User: The target is an adenylyltransferase/cytidyltransferase family protein from Gammaproteobacteria.

Target sequence: MIIGYTSGVYDLFHVGHVNLLRNAKAMCDKLVVGVTVDELVSYKGKQPVIPYHERIEVVRSCKYVDVAIPQNNMDKAASAQKNHASYLFVGDDWYETDKWKEHEADLAKVDCKVIYFPYTKGTSSSLINETLIKLRG

Starting nanobody, numbered sequentially rather than by an antibody scheme: QVQLQESGGGLVQAGGSLRLSCVASGRISSLDSMVWFRQAPGKERKFVAAITDGYINYAESVKGRFTISRDNAKNTVHLQMNSLKPEDTAVYYCHSRSKALRRPYWGKGTQVTVSS

A model of the two together, with the target as the first chain:
Amino acid sequence: MIIGYTSGVYDLFHVGHVNLLRNAKAMCDKLVVGVTVDELVSYKGKQPVIPYHERIEVVRSCKYVDVAIPQNNMDKAASAQKNHASYLFVGDDWYETDKWKEHEADLAKVDCKVIYFPYTKGTSSSLINETLIKLRG
Amino acid sequence: QVQLQESGGGLVQAGGSLRLSCVASGRISSLDSMVWFRQAPGKERKFVAAITDGYINYAESVKGRFTISRDNAKNTVHLQMNSLKPEDTAVYYCHSRSKALRRPYWGKGTQVTVSS
Repeated sequence: MIIGYTSGVYDLFHVGHVNLLRNAKAMCDKLVVGVTVDELVSYKGKQPVIPYHERIEVVRSCKYVDVAIPQNNMDKAASAQKNHASYLFVGDDWYETDKWKEHEADLAKVDCKVIYFPYTKGTSSSLINETLIKLRG
Repeated sequence: QVQLQESGGGLVQAGGSLRLSCVASGRISSLDSMVWFRQAPGKERKFVAAITDGYINYAESVKGRFTISRDNAKNTVHLQMNSLKPEDTAVYYCHSRSKALRRPYWGKGTQVTVSS
């Protein structure tokens, strides 16, 4: 059984999230998705628009997601290992960071490959946020 | 045994074009999940383009320059690469998976080198 793991906030769920999850599911038999809890997003200095309970329900409803679980910490490599993942899927913005180079080496020791997928966080998210500010403003 | 074979790589000047092919052979019955990755020296494999579950999508860095297409009759997926940049230099791999056999398949890769 090939298990894949990925995690994220999945706030304002959109087709970019669907594209990533679809591509990840195509590479594994079971896709486990960690959804960042509100406390962890706040620790990163951000506030999600949609609360965790709703975000995980939306992710769980995506046809490419086999299991949705809470993400309670920032250690994606440990989470992949705990879930016996053969693939850890991460967004493009983590590529070549010093932190991820260490995680990649640790995961290679347990036959888990890090796969970098584009994560859509461009114009659509910015436009939604700008629109909300204007309408509420 | 199922095998994936990439072809069409080579050396090209910046601004040039290449067309990559990935041919599936053996008993793999579905190519509706073909994904292209690329790997620069000393780095991990990075997503380029996919045809997955009937949908096509691209990494932002290649959108508008690369086009993925499929020939179902030949179990072949193509990657047309236009307006190539030195940053596109990498070994390009195709990936597919057989649901029936529950096995991943990676090609051996084809080198693309884009000179300034």

Model: All the structures and binding effects discussed here are computed predictions, not measurements.

User: Is the binder's alanine 50 to leucine swap tolerated without loss of predicted affinity?

Model: Yes, and predicted affinity even improves. In CDR2, Ala50 only grazes the target's Asn23, while leucine reaches Ala26 too, though still lightly. The binder's Ser33 and Tyr55 gain hydrogen bonds to the Ala26 backbone and Asn23, respectively, while some framework contacts are lost. The benefit may come from this resettling as much as from leucine itself. This mutant becomes the baseline.

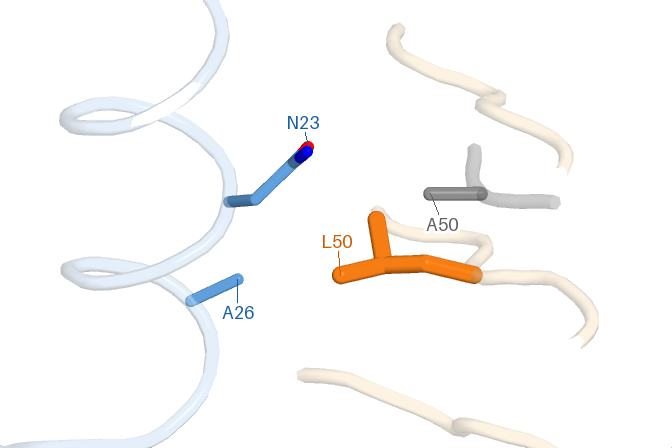
Alanine 50 to leucine beside the target's Asn23 and Ala26, with the old side chain gray, the new one orange and target residues blue. Each close-up shows one of several predicted models, with close polar atoms joined by dashes; the text counts only contacts that most of the models share.

User: What is your best estimate for tyrosine 58 to phenylalanine: does it strengthen, weaken or preserve binding?

Model: It preserves binding, by this estimate. Either ring at this CDR2 position just brushes the target's Pro118, so the hydroxyl seems to contribute little. The baseline keeps Tyr58.

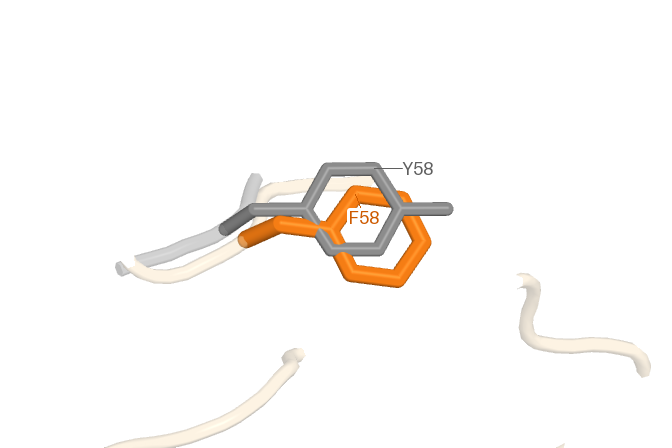
Tyrosine 58 to phenylalanine, with no target residue near enough to draw.

User: Can a mutant with asparagine 57 to tyrosine and histidine 95 to methionine out-bind the baseline?

Model: No, it is predicted to fall far short. In the baseline, Asn57 in CDR2 lightly touches the target's Asn23 and Pro118, and His95 in CDR3 rests on Met27 and hydrogen-bonds to Tyr87. The mutant has no reliable docking arrangement, so its contacts cannot be read and neither swap can be singled out. Both are dropped.

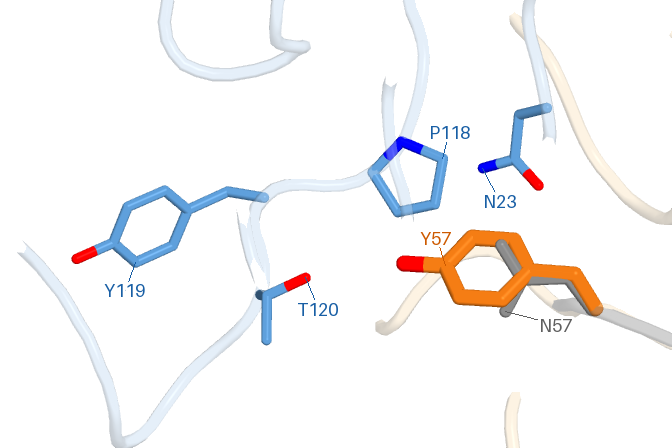
Asparagine 57 to tyrosine, overlaid on the earlier pose, with the target's Asn23, Pro118, Tyr119 and Thr120.

User: Is histidine 95 to phenylalanine tolerated?

Model: Yes, and modelled affinity rises. Phenylalanine gives up the hydrogen bond to the target's Tyr87 but still lies against Met27. The binder's Trp106 now packs on Met27 too, and Leu50 settles against the target's Asn23. A nonpolar ring plausibly suits the greasy methionine side chain better than histidine does. Phe95 joins the baseline.

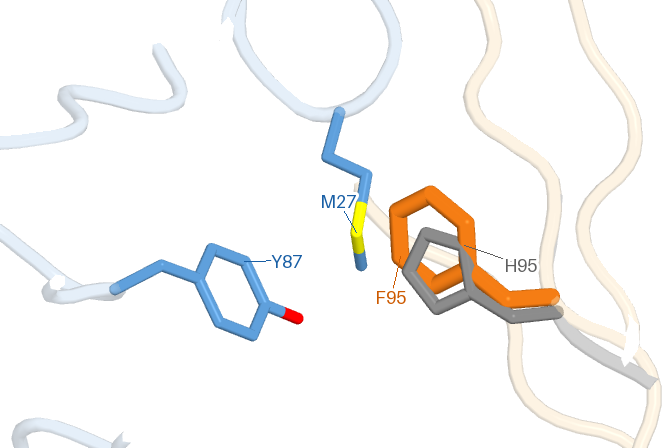
Histidine 95 to phenylalanine, with the target's Met27 and Tyr87.

User: On this baseline, would you expect tyrosine 58 to phenylalanine to strengthen, weaken or preserve binding?

Model: Binding is again expected to be preserved. Both residues make only glancing contact with the target's Pro118, and Tyr58 stays.

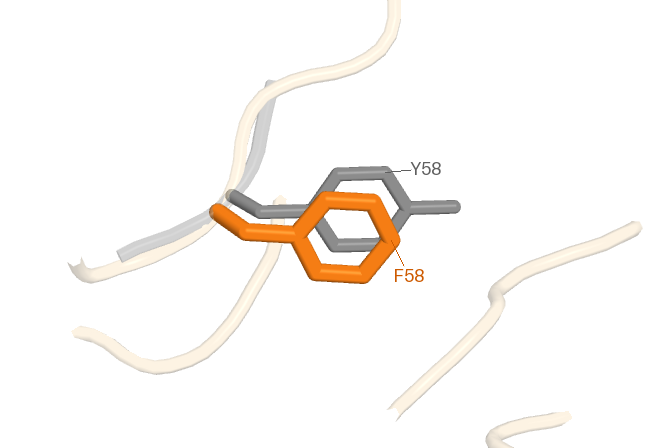
Tyrosine 58 to phenylalanine, with no target residue within drawing range.

User: Can the leucine 50 to arginine mutant out-bind the baseline?

Model: No, its predicted binding is far weaker. Leu50 sits against the target's Asn23 and Ala26, whereas the arginine mutant cannot be placed with confidence. A long, positive side chain may fit poorly against this helix, which already carries the target's Arg22. Leucine is retained.

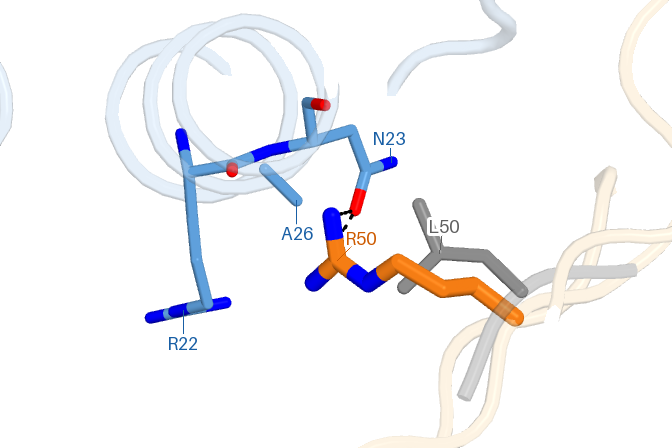
Leucine 50 to arginine, with the target's Arg22, Asn23 and Ala26.

User: Are arginine 97 to tyrosine and arginine 103 to serine tolerated together?

Model: No, much of the predicted affinity is lost. In CDR3, Arg97 packs on the target's Ile2, Met27 and Cys28, hydrogen-bonds to the backbone of Ala26 and Cys28, and forms a salt bridge with Asp29. Tyrosine keeps the packing and hydrogen-bonds to Asp29, but loses the backbone bonds and the bridge. Arg103 only skims the target's Ile2, and serine makes no lasting contact. The binder's Arg102 picks up a bridge to Asp29, evidently without making up the loss. Position 97 looks the likelier cause, though this pair cannot establish that. Neither swap is kept.

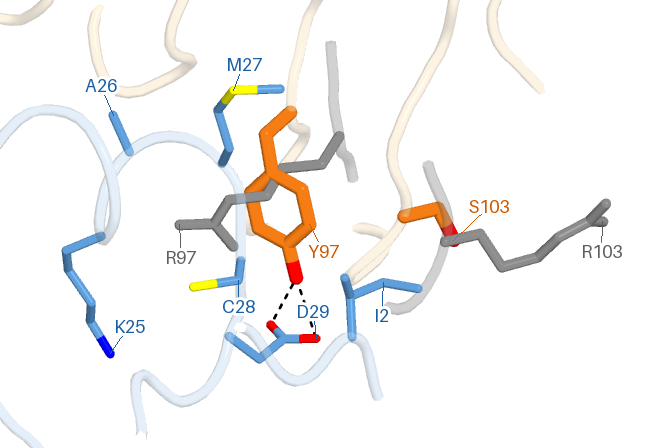
Arginine 97 to tyrosine and arginine 103 to serine, with the target's Ile2 and Lys25 through Asp29.

User: What is your estimate for serine 33 to arginine with tyrosine 58 to asparagine?

Model: They weaken binding greatly, by this estimate. Ser33 in CDR1 nestles against the target's Ala26 and hydrogen-bonds to its backbone, while Tyr58 hardly meets Pro118. No trustworthy pose emerges for the mutant. Arginine may be too large for serine's place, but losing the ring at 58 could also matter. The baseline stands.

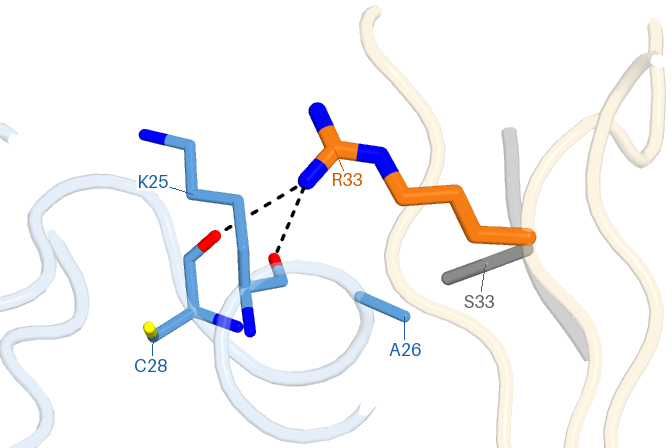
Serine 33 to arginine, with the target's Lys25, Ala26 and Cys28.

User: Can arginine 97 to tyrosine on its own out-bind the baseline?

Model: No, it falls far short in the prediction, so this swap is damaging even with Arg103 intact. Tyrosine again covers the target's Ile2, Met27 and Cys28 and hydrogen-bonds to Asp29. That apparently cannot replace arginine's charged tip, which pairs with Asp29 and donates hydrogen bonds to the target's backbone. Arg97 stays.

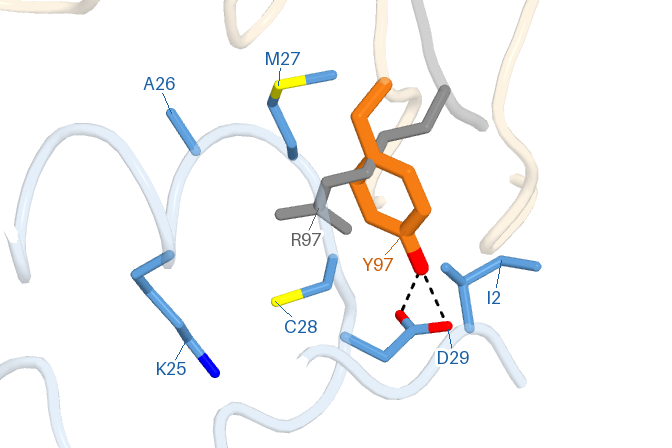
Arginine 97 to tyrosine, with the target's Ile2 and Lys25 through Asp29.

User: Is arginine 97 to valine tolerated?

Model: No, computed affinity drops sharply, and the binder's placement becomes uncertain. Valine is short and nonpolar, with no way to supply the side-chain bonds to the target's Ala26, Cys28 and Asp29. Together with tyrosine, it suggests that this site needs both reach and positive charge. The swap is discarded.

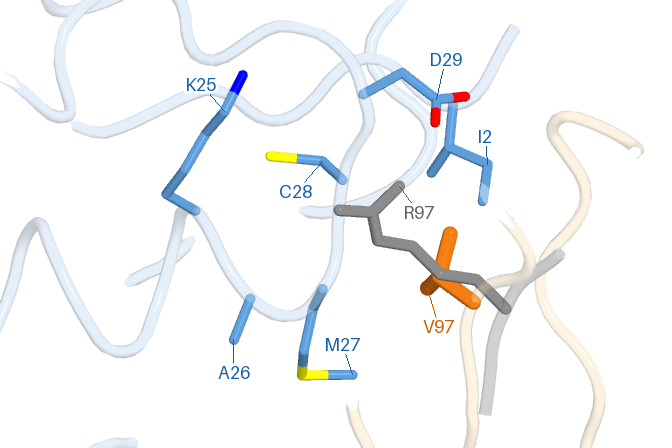
Arginine 97 to valine, overlaid on the earlier pose, with the target's Ile2 and Lys25 through Asp29.

User: Would you estimate that phenylalanine 95 to leucine strengthens, weakens or preserves binding?

Model: It weakens binding severely, by this estimate. Phe95 packs on the target's Met27, while the leucine mutant yields no dependable pose. Being hydrophobic seems insufficient here, and a flat aromatic face may be what fits against the methionine. The baseline keeps Phe95.

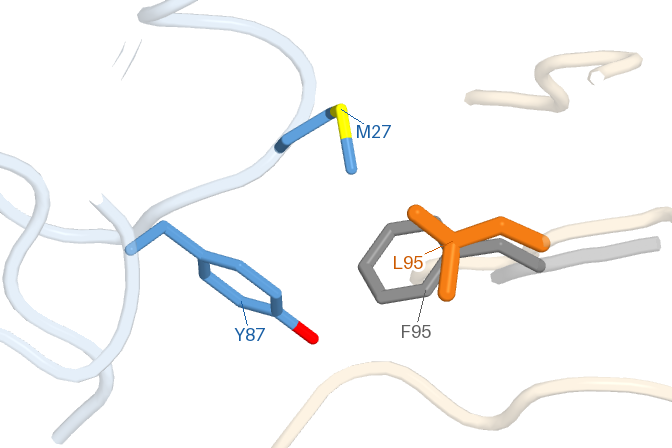
Phenylalanine 95 to leucine, with the target's Met27 and Tyr87.

User: Can a mutant with tyrosine 55 to tryptophan and phenylalanine 95 to tryptophan out-bind the baseline?

Model: Yes, it is predicted to. In CDR2, Trp55 keeps tyrosine's packing on the target's Arg22 and hydrogen bond to Asn23, and extends to Asn19. Trp95 still covers the target's Met27, and now both packs on Tyr87 and hydrogen-bonds to it. Tryptophan offers a broad ring and a hydrogen-bond donor, which may suit both sites.

The binder's Gly54 also gains a backbone bond to Arg22, while its Arg97 and Trp106 lose contact with Met27, and Trp106 loses a bond to Tyr87. This mutant cannot divide the credit between the swaps, and both enter the baseline.

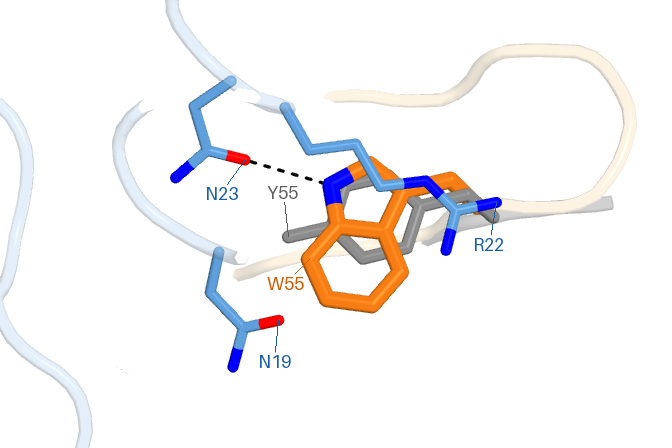
Tyrosine 55 to tryptophan, with the target's Asn19, Arg22 and Asn23.

User: Are tryptophan 55 to leucine and arginine 102 to isoleucine tolerated?

Model: No, predicted affinity falls steeply, and no convincing complex is modelled. The swaps remove the ring lying on the target's Asn19 and Arg22, its hydrogen bond to Asn23, and a CDR3 arginine that rests on the target's Met1 and Asp29. Either change could be responsible, and neither is carried forward.

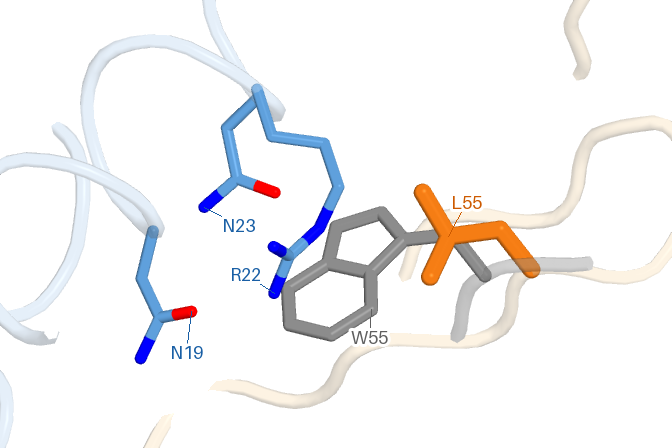
Tryptophan 55 to leucine, with the target's Asn19, Arg22 and Asn23.

User: What is your best estimate for tryptophan 95 to histidine?

Model: It weakens binding, by this estimate. Histidine still touches the target's Met27 and hydrogen-bonds to Tyr87, but no longer packs on that tyrosine. The binder's Arg97 regains contact with Met27, while its Asn57 loses a bond to the target's Asn23. Since the Tyr87 hydrogen bond survives, tryptophan's advantage probably lies in its larger surface. Trp95 stays.

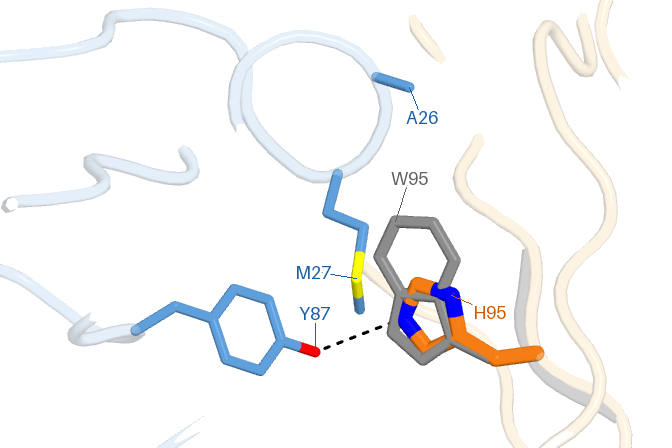
Tryptophan 95 to histidine, with the target's Ala26, Met27 and Tyr87.

User: Can a mutant with glycine 54 to arginine and proline 104 to arginine out-bind the baseline?

Model: No, it is predicted to bind far more weakly. In CDR3, Arg104 keeps proline's contact with the target's Ile2, packs on Tyr87 and hydrogen-bonds to Ser86 and Tyr87. In CDR2, however, Arg54 loses glycine's backbone bond to the target's Arg22 and brings a positive charge near Lys63. The neighboring Trp55 also lets go of the target's Asn19 and Asn23. Disruption of CDR2 may outweigh the added contacts, although losing proline's rigidity could hurt too. The baseline is unchanged.

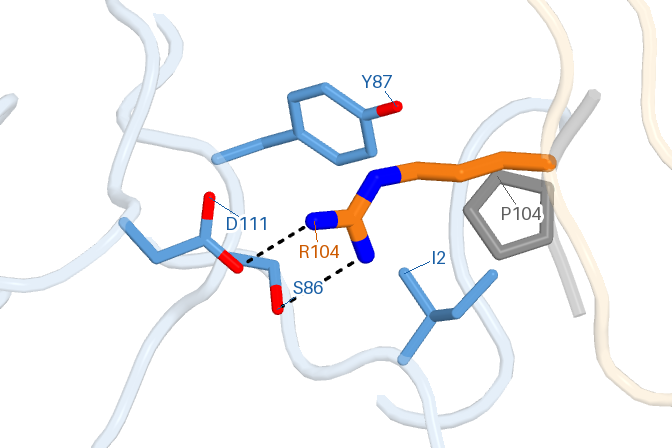
Proline 104 to arginine, with the target's Ile2, Ser86, Tyr87 and Asp111.

User: Are alanine 59 to glutamine and arginine 102 to glutamate tolerated?

Model: Yes, with predicted affinity about unchanged. Like alanine, Gln59 in CDR2 scarcely touches the target's Pro118. Glu102 still packs on the target's Met1 and Asp29, and adds a backbone-to-backbone hydrogen bond with Met1, which may offset placing a negative charge near Asp29. A positive charge at 102 therefore seems dispensable. With no clear gain, the baseline stays as it is.

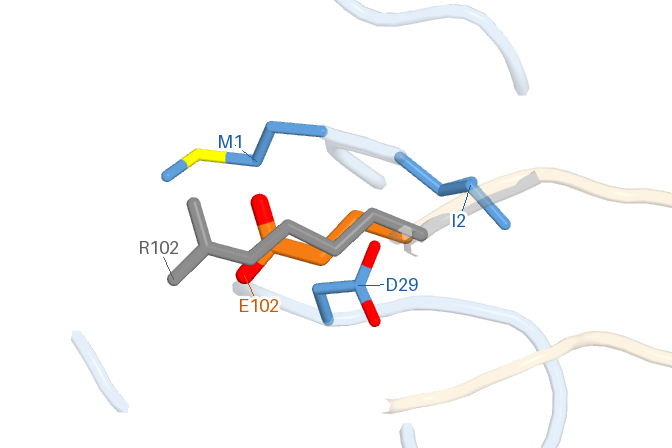
Arginine 102 to glutamate, with the target's Met1, Ile2 and Asp29.

User: Would you expect tryptophan 55 to aspartate with arginine 102 to glycine to strengthen, weaken or preserve binding?

Model: They are expected to weaken it greatly. Asp55 packs on the target's Arg22 and forms a salt bridge with it, but loses tryptophan's contacts with Asn19 and Asn23. Gly102 bonds to the backbone of the target's Met1 but gives up the packing on Met1 and Asp29. The pose shifts, and the binder's Gly54 loses its bond to Arg22. The new bonds apparently do not compensate for the lost surface, though the two swaps' effects cannot be separated. Neither is kept.

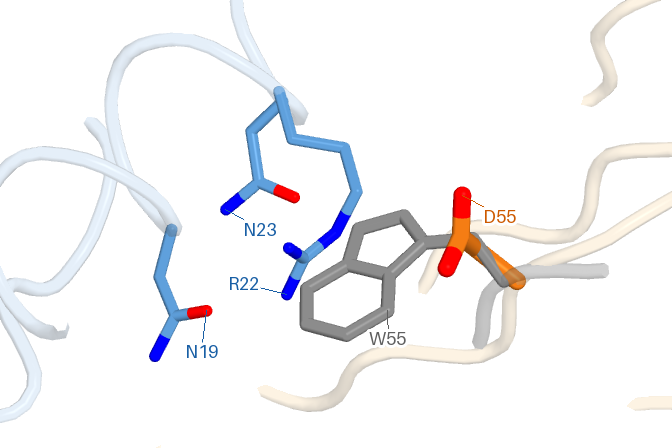
Tryptophan 55 to aspartate, with the target's Asn19, Arg22 and Asn23.

User: Which design is best overall?

Model: The one carrying alanine 50 to leucine, tyrosine 55 to tryptophan and histidine 95 to tryptophan. It is predicted to bind far better than the starting nanobody, and its interface is modelled with confidence.

Final sequence: QVQLQESGGGLVQAGGSLRLSCVASGRISSLDSMVWFRQAPGKERKFVALITDGWINYAESVKGRFTISRDNAKNTVHLQMNSLKPEDTAVYYCWSRSKALRRPYWGKGTQVTVSS

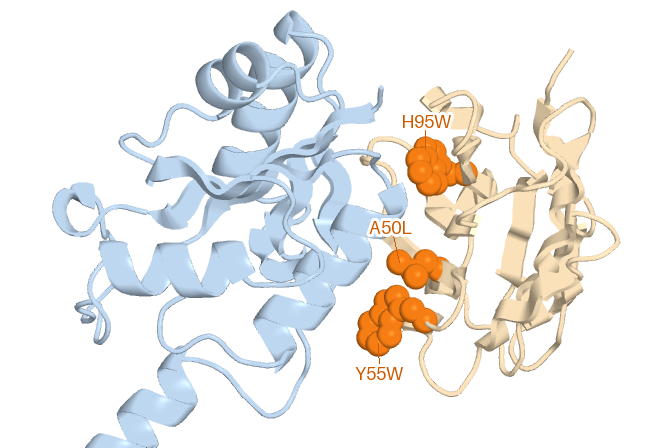
The whole final complex, with the target pale blue, the binder pale orange and the side chains that differ from the start as orange spheres.

User: What does this target want from a binder?

Model: The predictions favor a binder that covers the target's helix from Asn19 to Met27 and anchors on the loop just after it. At binder position 95 they favor a large aromatic against the target's Met27 and Tyr87, with tryptophan and phenylalanine each preferred to histidine. At 97 they favor arginine, bonding to the target's Cys28 backbone and Asp29. Along the helix, the best design has leucine at 50 and tryptophan at 55, though Trp55's benefit is never isolated. It also keeps the small Ser33 and Gly54, and Asn57, each hydrogen-bonded to the target.

The binder's framework adds packing, with Phe37 on the target's Met27 and Ile115 and Phe47 on Phe117 and Pro118, plus a salt bridge from Glu60 to the target's Lys121. None of these is varied here. Phenylalanine at 58, or glutamine at 59 with glutamate at 102, makes little predicted difference.

The predictions argue against arginine at 50, leucine at 95, and tyrosine or valine at 97. On the weaker evidence of paired swaps, they also disfavor arginine at 33 or 54 and giving up the aromatic ring at 55, even in exchange for a salt bridge.